The target is the transcription regulator AsnC/Lrp ligand binding domain-containing protein from candidate division MSBL1.

Target sequence: MLAEALILVIADVGSMRNVFEEIESLPMMREASMLAGFYDIMAIGESDKWSEIMDTLIEKIRSIEGVKETTTHIFIE

Starting minibinder: SSSNYSEEQKKERLKSLFRTFQGKNREIAKKGGEKKPYSNDEIIEEVVAALKTLLKDLSPEELLKLATEANEEVVKELQ

All structures and binding changes described here are computed predictions, not experimental observations.

Trial 1 makes the mutations L17F and F21L in the binder's first helix, where Leu17 touches target Leu6 and His73, and Phe21 touches target Leu8, Phe38 and Tyr39. Affinity is expected to stay about the same, so the starting design remains the template, the best design so far. Phe17 takes over the Leu8 contact that Leu21 gives up, suggesting that the changes offset each other.

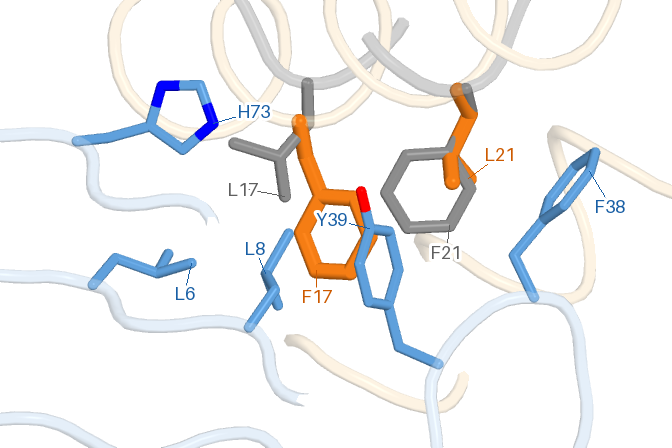
L17F and F21L, with old side chains gray, new ones orange, and target Leu6, Leu8, Phe38, Tyr39 and His73 blue. These views use one predicted model apiece and draw its polar contacts as dashes; only those that persist from model to model count as bonds in the text.

Trial 2 pairs L17K with E46T, which replaces a second-helix glutamate lying against target Gly37. The pair is expected to reduce affinity. No reliable pose emerges, though placing a charge beside target Leu6 is a plausible cost.

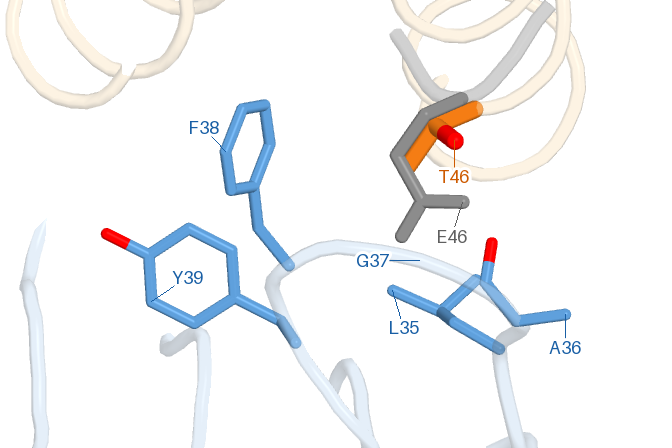
E46T overlaid on the template's pose, near target Gly37, Phe38 and Tyr39.

In trial 3, R13V and S16I replace an arginine resting on target Phe75 and a serine hydrogen-bonded to target His73. Reduced affinity is expected. The binder's placement is uncertain, but isoleucine lacks the hydroxyl for that bond, which may contribute.

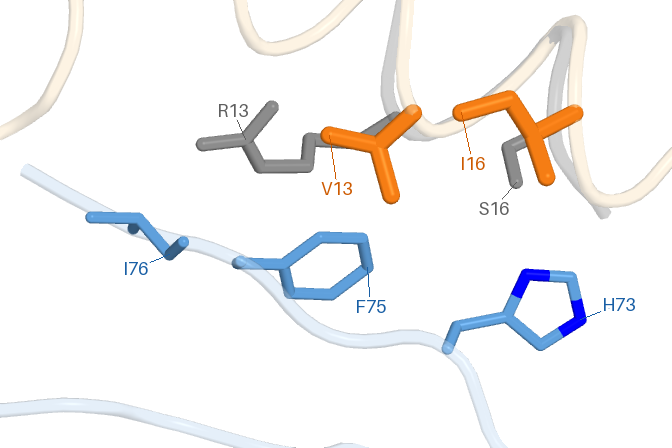
R13V and S16I overlaid on the template's pose, near target His73, Phe75 and Ile76.

Trial 4 changes two neighbors of target His73 through S16R and L17F. These mutations are expected to reduce affinity. Adjacent larger side chains might crowd the histidine, but there is no dependable pose to show it.

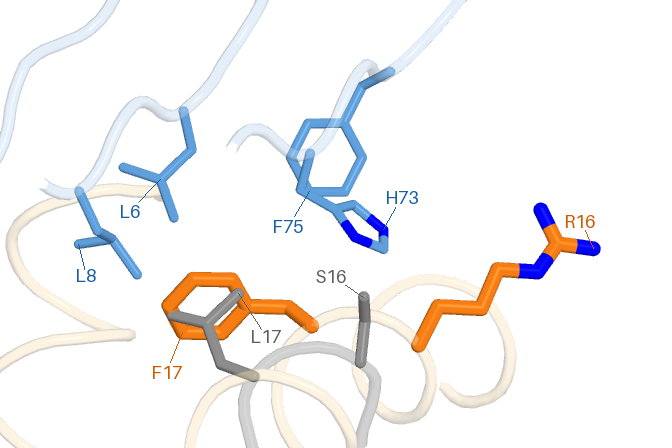
S16R and L17F with target Leu6, Leu8, His73 and Phe75.

Trial 5 introduces I43K and A50S. Binder Ile43 leans on target Phe38, while Ala50 only grazes target Leu6, Leu8, Leu35 and Met42. The expected result is reduced affinity. The new contacts are unresolved, but polar groups probably suit these nonpolar surfaces poorly.

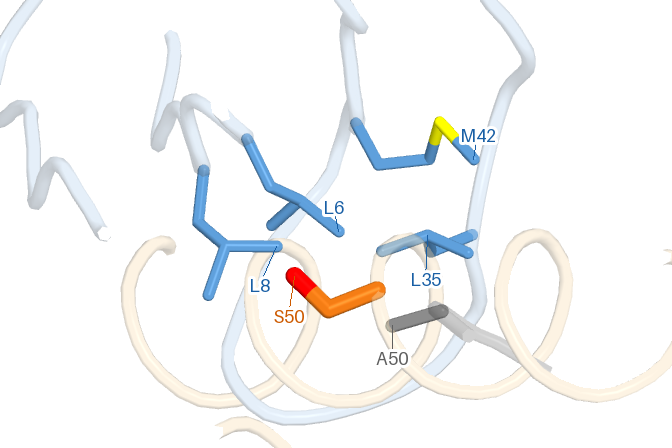
A50S overlaid on the template's pose, facing target Leu6, Leu8, Leu35 and Met42.

Trial 6 combines S2K, at a loop position without lasting target contact, with T53S, where threonine both touches and hydrogen-bonds to target Glu31. The combination is expected to enhance affinity and becomes the template. Ser53 keeps the bond, and Lys2 brushes target Glu4. Elsewhere, binder Gln9 bonds to target Glu77 and Ala50 settles against target Leu35, so the benefit may come from subtly better seating.

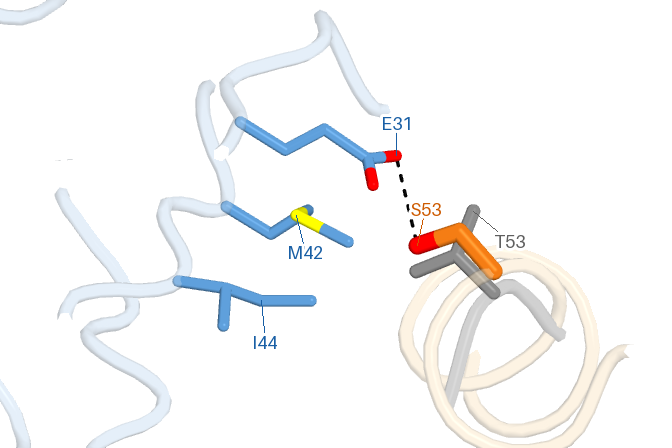
T53S with target Glu31, Met42 and Ile44.

Trial 7 applies E46Q and A50I. In the template, Glu46 lies against target Gly37 and Phe38 and bonds to the backbone of Phe38 and Tyr39, while Ala50 meets target Leu35. Enhanced affinity is expected, and both mutations are carried forward. Gln46 retains the Gly37 contact and the Phe38 backbone bond, Ile50 spans target Leu6, Leu8, Leu35 and Met42, and binder Arg13 gains a salt bridge to target Glu4. Filling the hydrophobic patch is a likely benefit, although neither mutation is tested alone.

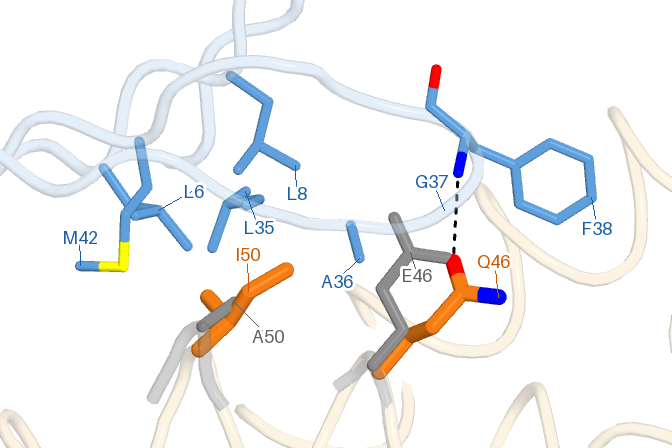
E46Q and A50I with target Leu6, Leu8, Leu35, Gly37, Phe38 and Met42.

In trial 8, Y5L changes a loop tyrosine that has no stable partner in this template, and L17F replaces the leucine on target Leu6 and His73. Together they are expected to reduce affinity. Leu5 stays unengaged, while Phe17 additionally reaches target Leu8 and Phe75. However, binder Ile50 loses Leu8, and binder Arg13 and Ser53 lose their polar links. With Phe21 still present, another ring may crowd the interface.

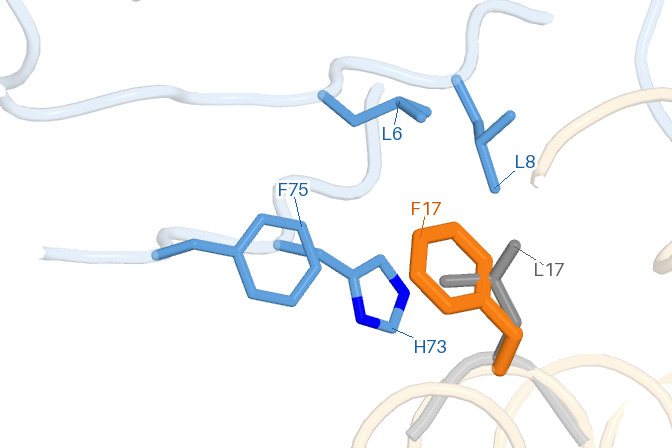
L17F with target Leu6, Leu8, His73 and Phe75.

Trial 9 makes K24F and L54S. Binder Lys24 lies along target Phe38 and Tyr39 and forms a salt bridge with Glu69, while Leu54 covers target Ile44 and Phe75. This variant is expected to reduce affinity sharply. Phe24 meets target Tyr39 and Thr71, Ser54 disengages, and binder Asn25 and Ile28 leave target Phe38. Losing both a charge pair and hydrophobic packing could explain the size of the effect.

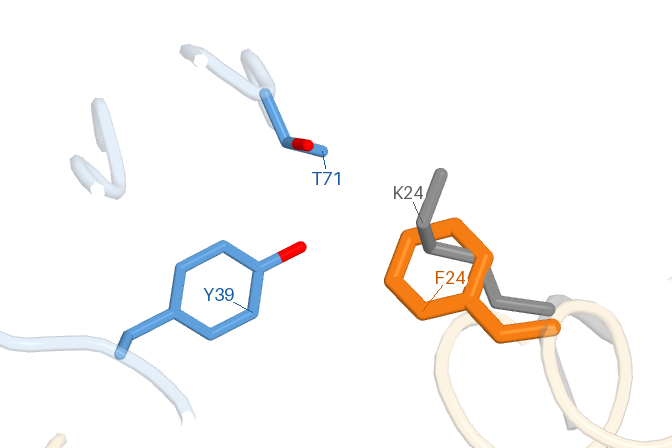
K24F beside target Tyr39 and Thr71, with the template overlaid on the variant's pose.

Trial 10 couples Y5R, at the unengaged loop tyrosine, with K24F, at the lysine paired with target Glu69. A reduction in affinity is expected. Binder Arg5 and Arg13 form salt bridges to target Glu77, but Phe24 touches only target Phe38, and binder Phe21 loses target Leu8. The new charge pairs apparently cannot replace what Lys24 provides.

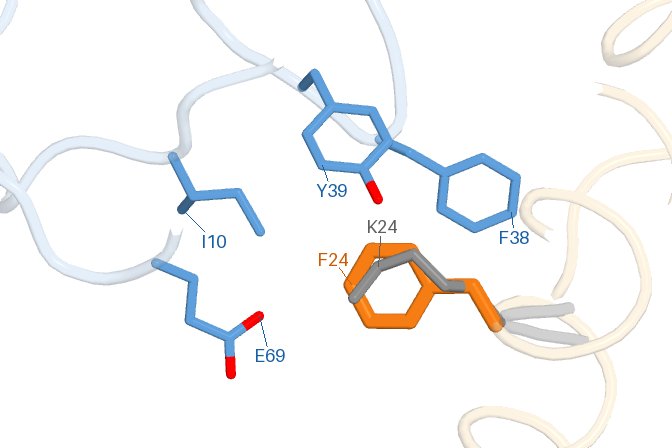
K24F with target Ile10, Phe38, Tyr39 and Glu69.

Trial 11 tests R13L and T20R, where Arg13 engages target Glu4 and Phe75 and Thr20 hydrogen-bonds to target His73. Little change in affinity is expected, and the template stands. Leu13 contacts target His73 and Phe75, and Arg20 reaches target Tyr39 and Thr71. This packing may balance the loss of the polar bonds and of contacts with target Leu6 and Leu8.

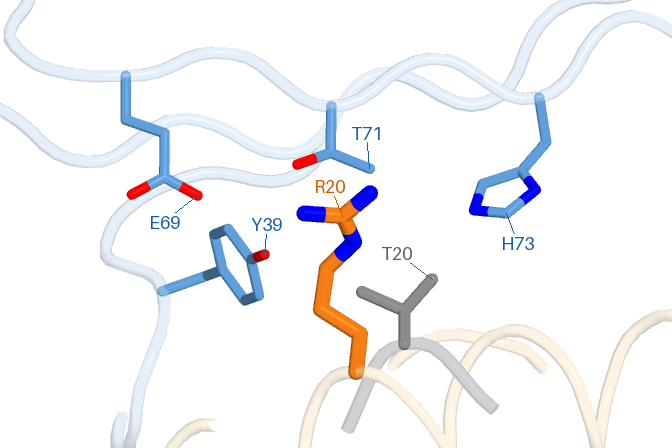
T20R with target Tyr39, Glu69, Thr71 and His73.

In trial 12, Y38D replaces a binder loop tyrosine lying on target Gly37 and Phe38, and I50M replaces the isoleucine in the hydrophobic patch. They are expected to reduce affinity greatly. No trustworthy pose results, so the cause could be the lost ring, a poorer fit of flexible methionine, or both.

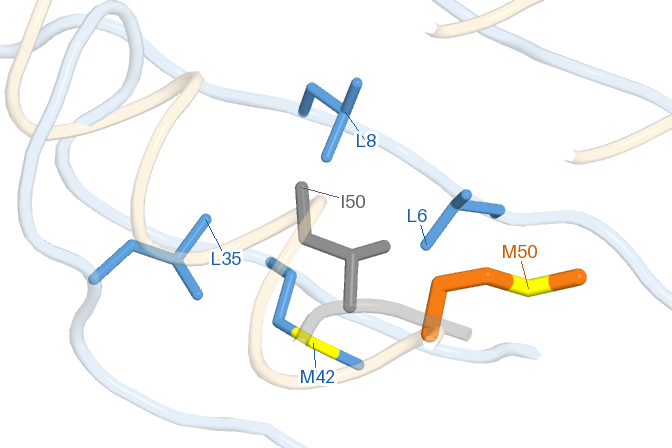
I50M overlaid on the template's pose, facing target Leu6, Leu8, Leu35 and Met42.

Trial 13 brings in R13I and I28L. Binder Arg13 pairs with target Glu4 and rests on Phe75, while Ile28 touches target Phe38. The mutations are expected to enhance affinity, and both enter the template. Ile13 keeps the Phe75 contact without the salt bridge, binder Tyr5 joins it there, and Leu28 only skims Phe38. Nonpolar cover for Phe75 may help, but the contacts do not clearly explain the gain.

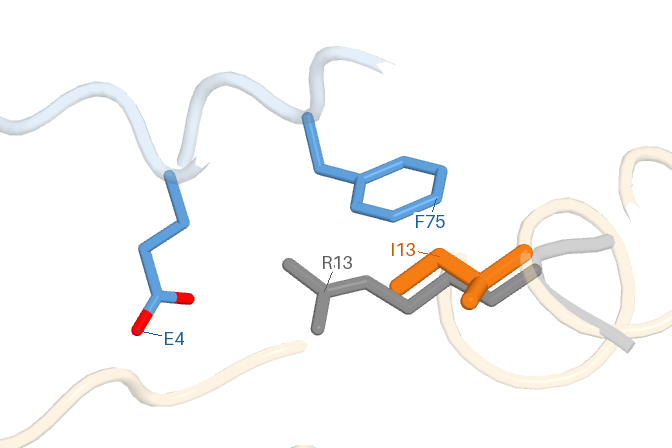
R13I with target Glu4 and Phe75.

Trial 14 makes S3D, at a serine just reaching target Glu77, and I13F, at the isoleucine on target Phe75. The expectation is reduced affinity. Asp3 finds no regular partner, whereas Phe13 spreads over target Leu6, His73, Ile74 and Phe75. This broader contact leaves the loss unexplained, though repulsion between Asp3 and Glu77 is possible.

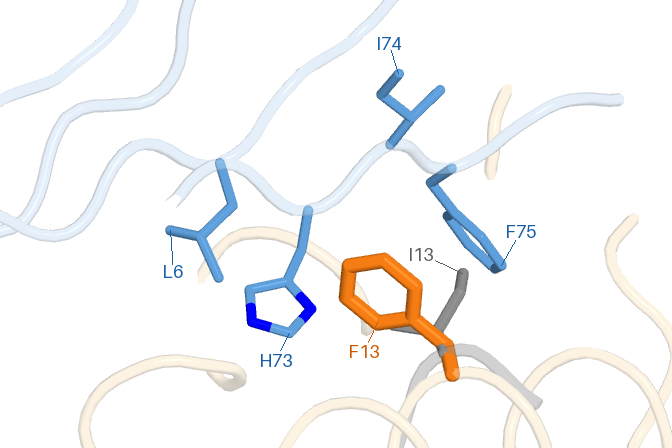
I13F with target Leu6, His73, Ile74 and Phe75.

Trial 15 applies I13K and L54I to two residues touching target Phe75, with Leu54 now also meeting target Glu4. The pair is expected to reduce affinity. Both new side chains retain Phe75, and Ile54 trades Glu4 for target Ile44, but binder Tyr5 leaves the ring. Added charge or altered branching may disturb this cluster.

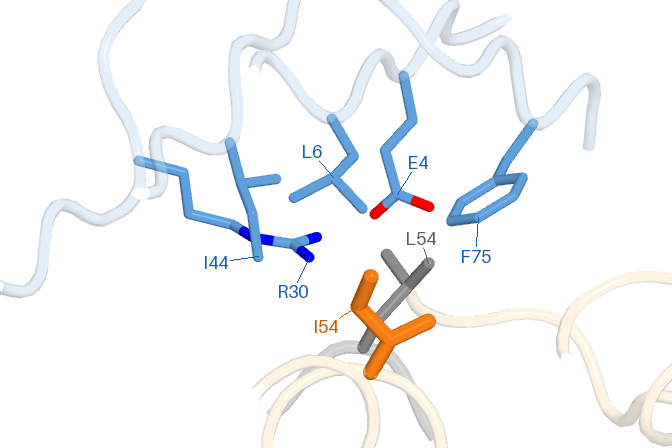
L54I with target Glu4, Leu6, Arg30, Ile44 and Phe75.

In trial 16, L17Y and S53R replace the leucine on target Leu6 and His73 and the serine bonded to target Glu31. A large reduction in affinity is expected. Tyr17 adds target Leu8 and Arg53 forms a salt bridge with Glu31, yet binder Tyr5 and Thr20 lose their hydrogen bonds to target Glu4 and His73, respectively. The extra bulk may shift the binder, and burying a tyrosine hydroxyl can be costly.

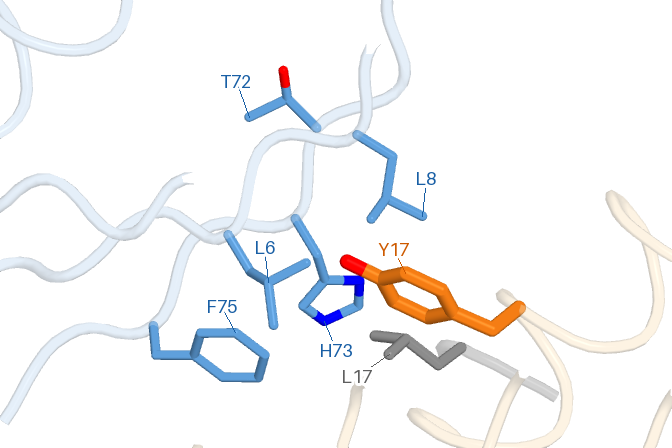
L17Y with target Leu6, Leu8, Thr72, His73 and Phe75.

Trial 17 introduces S3K and Y5K. Binder Ser3 grazes target Glu77, while Tyr5 bonds to target Glu4 and lies against Phe75 and Glu77. Affinity is expected to be essentially unchanged, so the template is kept. Lys3 remains free, and Lys5 forms a salt bridge with Glu4 that perhaps compensates for the lost ring.

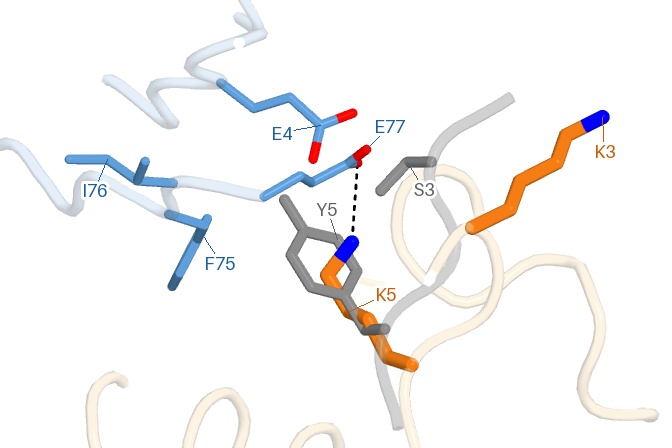
S3K and Y5K with target Glu4, Phe75, Ile76 and Glu77.

The best design overall is that of trial 13. It carries S2K, R13I, I28L, E46Q, A50I and T53S, which together are expected to enhance affinity greatly over the start, and its interface is predicted with confidence.

Final sequence: SKSNYSEEQKKEILKSLFRTFQGKNRELAKKGGEKKPYSNDEIIEQVVAILKSLLKDLSPEELLKLATEANEEVVKELQ

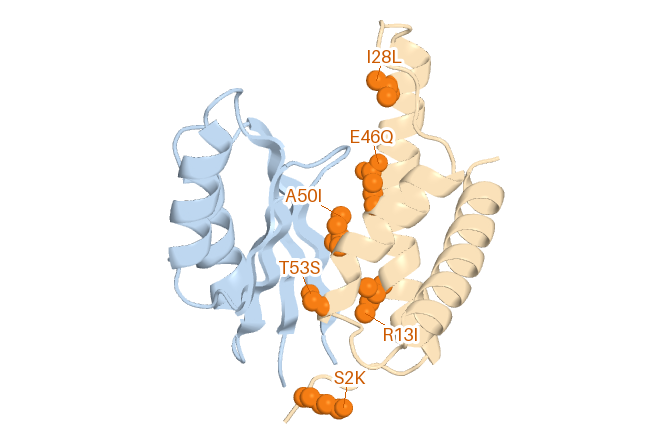
The final complex, with the target pale blue, the binder pale orange and side chains that differ from the start as orange spheres.

The predictions favor a binder that covers the target's hydrophobic strands with medium-sized aliphatic side chains: Ile50 over target Leu6, Leu8 and Leu35, Leu17 on Leu6 and His73, and Ile13 and Leu54 around Phe75. Binder Phe21 and Tyr38 supply rings against the target's Phe38 loop. Around this core, the favored design has small hydroxyl residues at 16 and 20 for target His73 and at 53 for target Glu31, Gln46 for the loop backbone, and Lys24 for target Glu69.

Because the mutations come in pairs, lessons about single positions are inferences. The predictions generally disfavor polar replacements at binder positions 17, 38, 43, 50 and 54, a ring at 17 while Phe21 remains, and phenylalanine in place of Lys24. Extra contacts or salt bridges alone are a poor guide to predicted affinity, especially when they come at the expense of existing ones.